# Mutations in a helical minibinder against a Flavobacterium receiver domain

Exposed hydrophobic side chains bordered by charges of both signs pose a double problem: a binder has to cover the nonpolar surface while leaving the polar groups with water or a suitable partner. The target, a response regulator receiver domain-containing protein from Flavobacterium, presented such a site to an 84-residue minibinder.

Target sequence: MDKKLLIAIVDDDLIFQFIAERLIESINSEHQTIIFSDGKEAIDFIDSNRNEIDTLPDIIFLDINMPVMNGWQFLNKYIEIKSKIEKEITIYIVSSSKNPDDFIKAENINEVTDYIVKPINREKYTSILDSFCK

Starting binder: SEELERELRERMEILHDVARKVPSKVLEKMVRELKKWASRIYDDLGAAHNLDPEGLRRVRRENRGPMRRLIRAVKEEAERRRRQ

On the target, L14, I15, F18, I19 and L23 formed a nonpolar helical face, with P119 in a nearby loop and charges at D13, R22, R122 and E123. The binder met this surface with its first two helices.

Every structure and effect reported here came from a computational prediction of the interface, not from measurement. Each design added one mutation to the parent, meaning the best design so far.

## 1. R11Q

Binder R11, in helix 1, lay against target I19. With glutamine, predicted affinity was much lower. The binder could not be placed reliably, perhaps because the shorter, neutral side chain lacked arginine's reach.

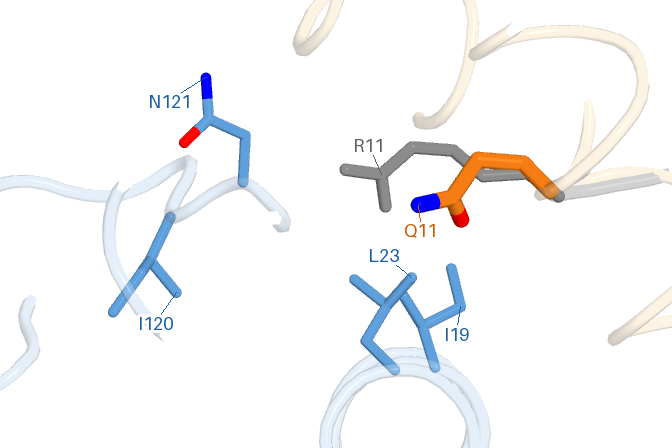
R11Q overlaid on the parent's pose, with the old side chain in gray, the new in orange, and target I19, L23, I120 and N121 in blue. In every panel, a dashed line is a polar contact in that particular model; the discussion ignores those that don't recur across predictions.

## 2. D44G

In helix 2, binder D44 touched target P119. Glycine was strongly disfavored by the calculation, and no dependable complex emerged. Removing the side chain may have cost both packing and helix stability.

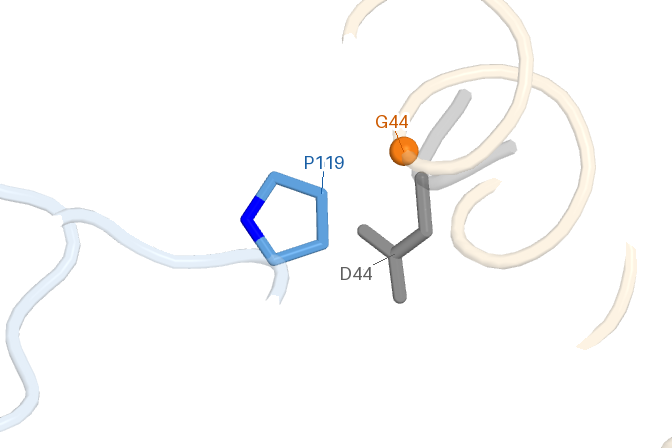
D44G overlaid on the parent's pose, beside target P119.

## 3. E10D

Binder E10, in helix 1, contacted target L23 and formed a salt bridge with target R122. Shortening it to aspartate greatly reduced predicted binding and left the arrangement uncertain. Since the charge was retained, reach or helix propensity probably mattered.

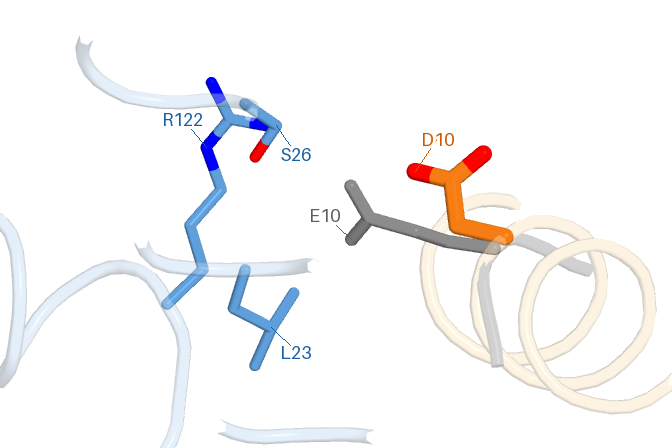
E10D on the parent's pose, with target L23, S26 and R122.

## 4. E7V

Binder E7, in helix 1, had no consistent target partner. Valine made the modelled interaction much weaker, with no settled binding mode. The parent's contacts did not explain this.

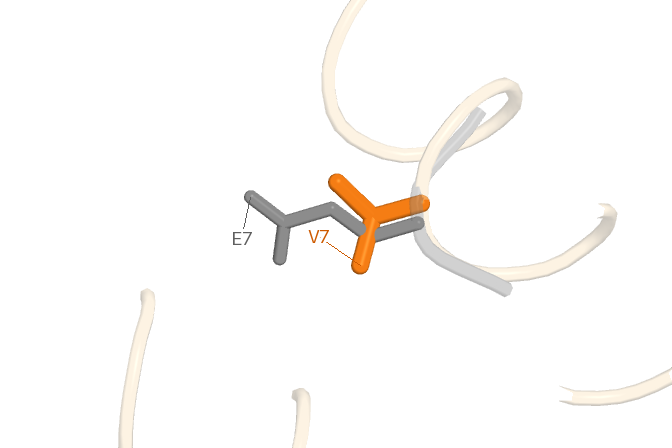
E7V on the parent's pose, with no target residue close enough to draw.

## 5. D44Y

Tyrosine replaced binder D44, the small acid beside target P119. Predicted affinity was far lower. The complex was poorly defined, but an aromatic ring may have been too bulky beside this loop.

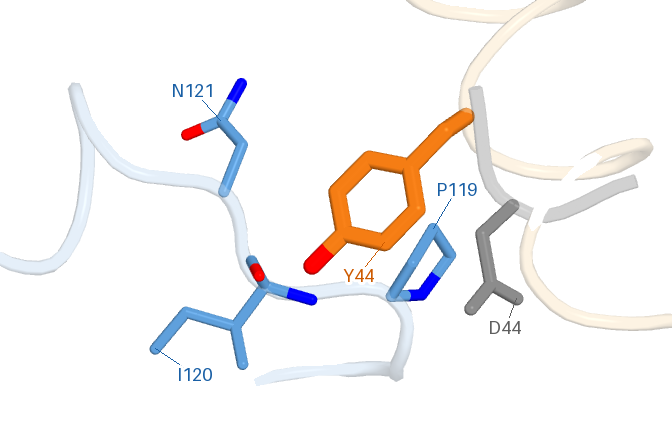
D44Y on the parent's pose, with target P119, I120 and N121.

## 6. D17Q

Binder D17, in helix 1, rested against target R22 in a salt bridge. The calculation strongly disfavored glutamine and gave no trustworthy placement. A neutral amide cannot form that ion pair, which likely contributed.

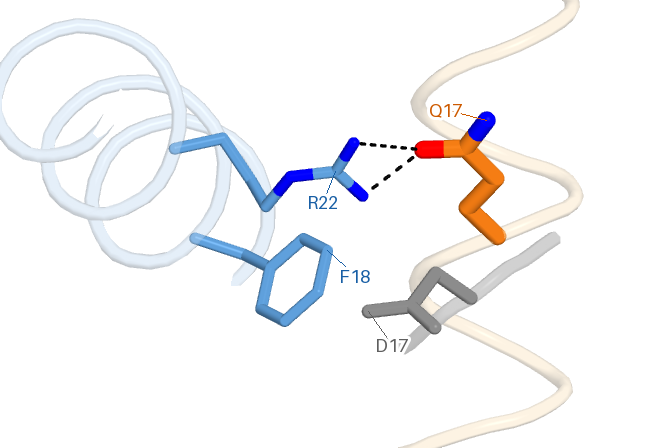
D17Q with target F18 and R22.

## 7. L34V

Binder L34, in helix 2, made no persistent target contact. Valine improved predicted binding, and L34V was carried forward.

V34 also lacked a target partner, but binder V26 and M30 now met target F18, while binder W37 left target L14 and F18. The smaller side chain may have acted indirectly, by changing how helix 2 sat.

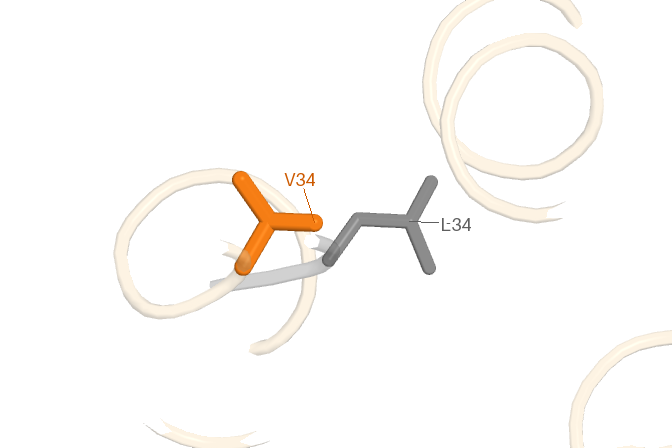
L34V, with no target residue near enough to show.

## 8. R6K

Binder R6, in helix 1, sat near the like charge of target R122. The modelled interaction got weaker with lysine. K6 had no regular target contact, so the apparent relief of repulsion brought no net benefit, and the loss remained unexplained.

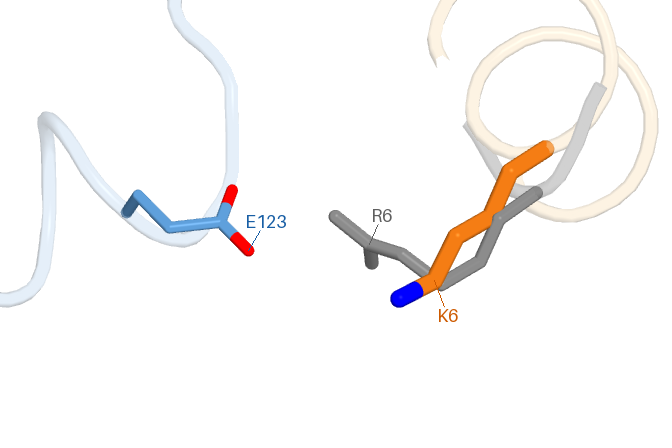
R6K with target E123.

## 9. D44E

Binder D44, still against target P119, was lengthened by one methylene group. Predicted affinity was much higher, and D44E joined L34V in the parent.

E44 kept the P119 contact. Binder W37 regained target L14 and F18, while binder V26 and M30 left F18 and binder L15 left target I15. Given the glycine and tyrosine results on the earlier parent, the position seemed to suit a flexible acid, with glutamate offering more reach and helix propensity than aspartate.

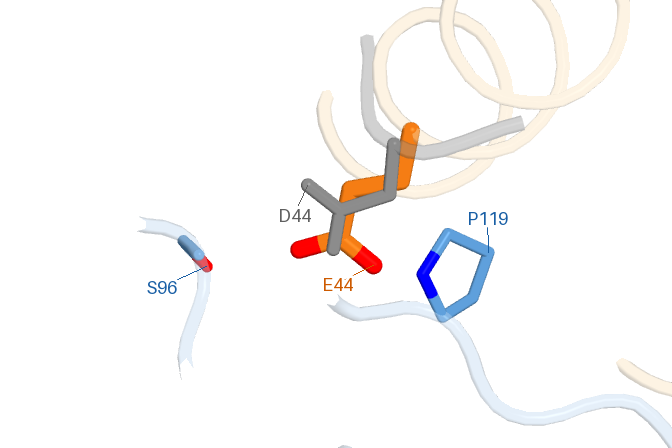
D44E with target S96 and P119.

## 10. R11Q

In this parent, binder R11 touched target I19 and also hydrogen-bonded to the backbone of target I120. Glutamine again sharply reduced predicted binding, leaving no clear docking geometry. Arginine's length probably let it serve both partners.

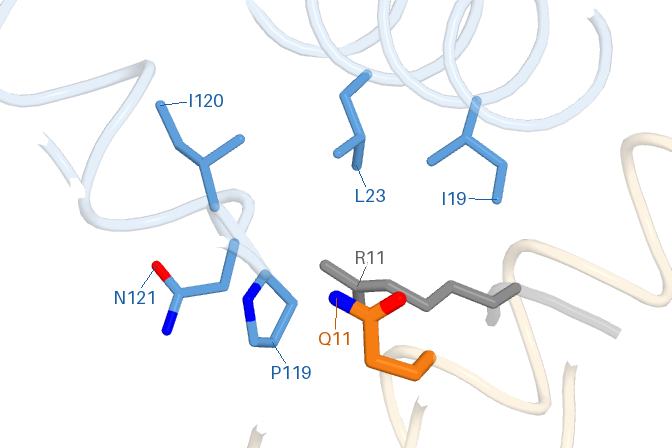
R11Q with target I19, L23, P119, I120 and N121.

## 11. A48V

Binder A48, in helix 2, sat against target P119. Valine made the modelled interaction far weaker and the binder's position doubtful. Its branched side chain may have crowded a spot where a methyl group fitted.

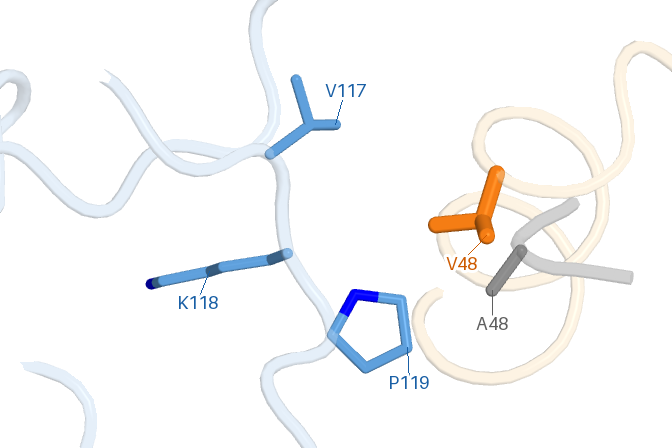
A48V with target V117, K118 and P119.

## 12. E33A

Binder E33, in helix 2, had no lasting contact with the target. Alanine was heavily disfavored by the calculation. No reliable complex was obtained, and the parent's contacts offered no explanation.

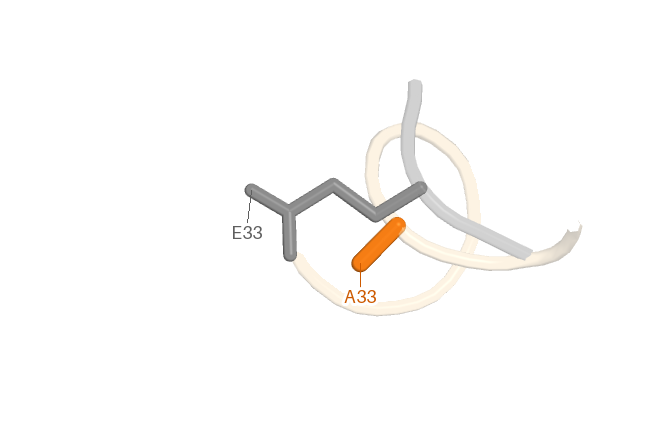
E33A, with no target residue within drawing range.

## 13. E7V

Binder E7 now hydrogen-bonded to target N121, close to the like charge of target E123. Predicted affinity was again much lower with valine, and the orientation was unresolved. Losing the hydrogen bond may have contributed, although valine had also been disfavored in a parent without it.

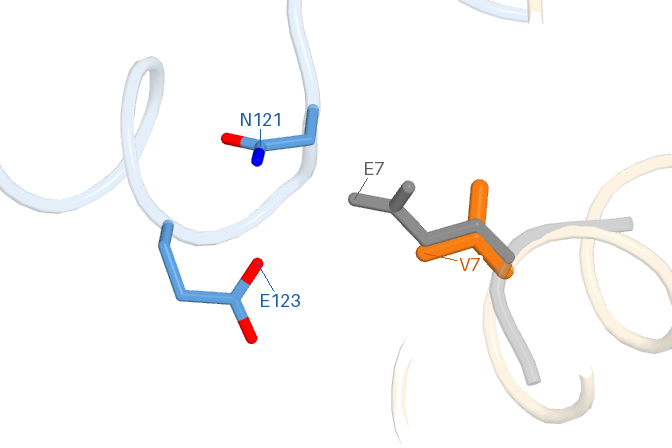
E7V on the parent's pose, with target N121 and E123.

## 14. K75E

This mutation reversed the charge of binder K75, a helix 3 residue without a stable target contact. Predicted binding was improved, and K75E was kept alongside L34V and D44E.

E75 did not engage the target either. Elsewhere, binder E7 gained packing against target N121 and binder L15 against target I15 and I19, while binder W37 lost target L14 and F18. An indirect electrostatic effect was possible, but the contacts did not establish a cause.

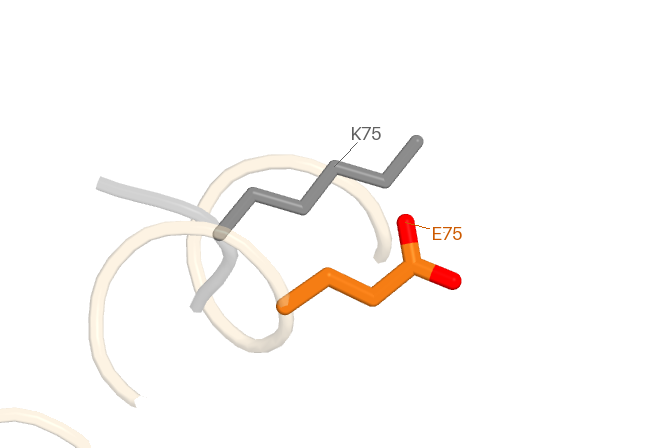
K75E, with no target residue close enough to appear.

## 15. K29R

Binder K29, in helix 2, lay along target L14. Arginine left predicted binding essentially unchanged, so the parent kept lysine. R29 preserved the L14 contact and added a hydrogen bond to the backbone of target D12, which may have done little more than replace one to water.

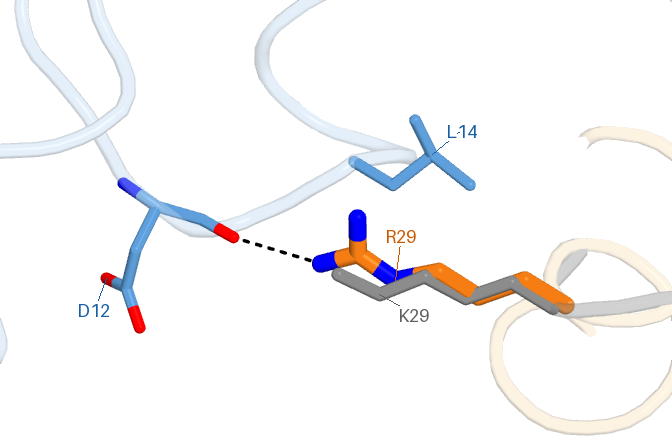
K29R with target D12 and L14.

## 16. K29M

Methionine replaced the same binder lysine beside target L14. The modelled interaction became much weaker, with no convincing placement. Because arginine was tolerated, a charged or polar tip appeared to matter in addition to the nonpolar stem.

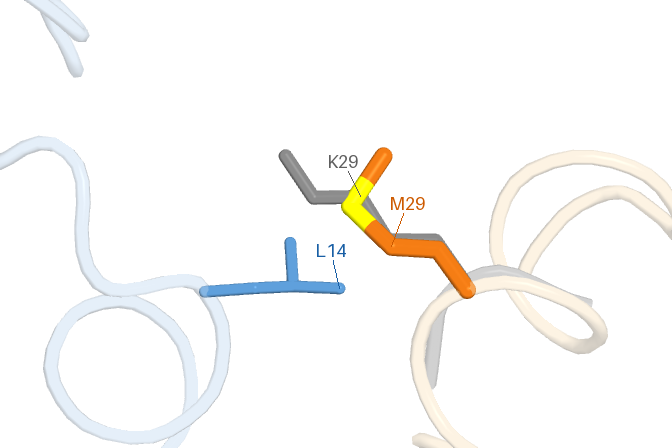
K29M on the parent's pose, beside target L14.

## 17. E7A

Binder E7 both hydrogen-bonded to and leaned against target N121. With alanine, predicted affinity was far lower. A7 had no sustained target contact, although binder V26 gained one with target F18. Since alanine suits helices, the losses with both alanine and valine pointed to a need for glutamate's polar side chain.

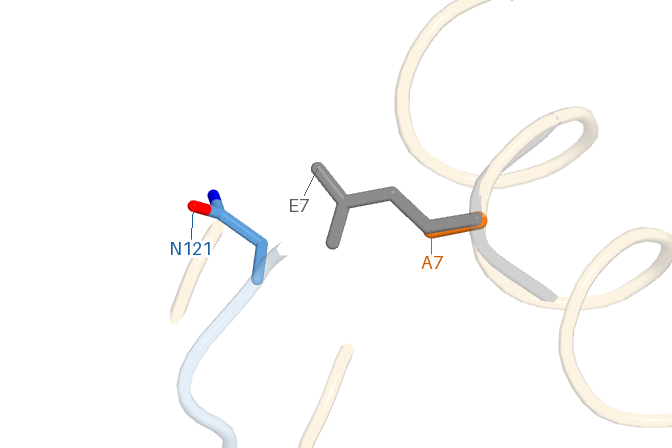
E7A with target N121.

## 18. L15R

Binder L15, in helix 1, nestled among target I15, F18 and I19. Arginine greatly reduced predicted binding, and no well-defined complex resulted. Burying a charge in this hydrophobic cluster was the likely penalty.

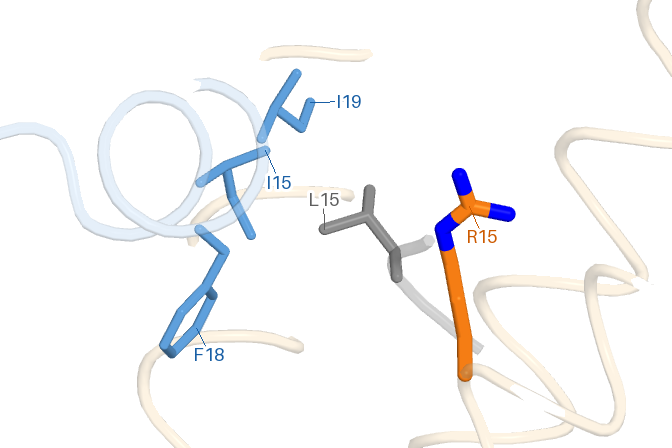
L15R on the parent's pose, with target I15, F18 and I19.

## The final design and what the predictions favored

Design 14, carrying L34V, D44E and K75E, was the best overall, with much higher predicted affinity than the starting binder.

Final binder: SEELERELRERMEILHDVARKVPSKVLEKMVREVKKWASRIYDELGAAHNLDPEGLRRVRRENRGPMRRLIRAVEEEAERRRRQ

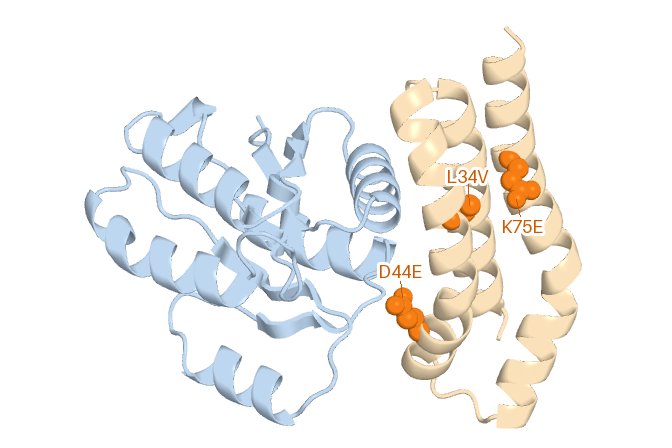
The final complex, with the target in pale blue, the binder in pale orange, and the side chains from L34V, D44E and K75E as orange spheres.

The predictions favored a nonpolar center over the target's helical face. Binder I14, L15, V18, V22, V26, M30 and W37 together covered target L14, I15, F18, I19 and L23, although only L15 among these binder residues was tested.

Around that center, they favored charged side chains of suitable length: binder E10 and D17 paired with target R122 and R22, binder E7 bonded to target N121, and binder R11 reaching the backbone of target I120. Binder R40 paired with target D13 but was never varied. Lysine or arginine served at binder position 29, while target P119 was best met by glutamate at binder position 44 and alanine at 48. Binder V34 and E75 were favored without direct target contact.

The changes to avoid, by these predictions, were shortening or neutralizing the tested polar contacts, introducing a positive charge at binder position 15, placing glycine or tyrosine at 44, and adding branched bulk at 48. Binder R6 and E33 were also better retained than replaced by lysine and alanine, respectively, even though both lay near like charges on the target in the final model.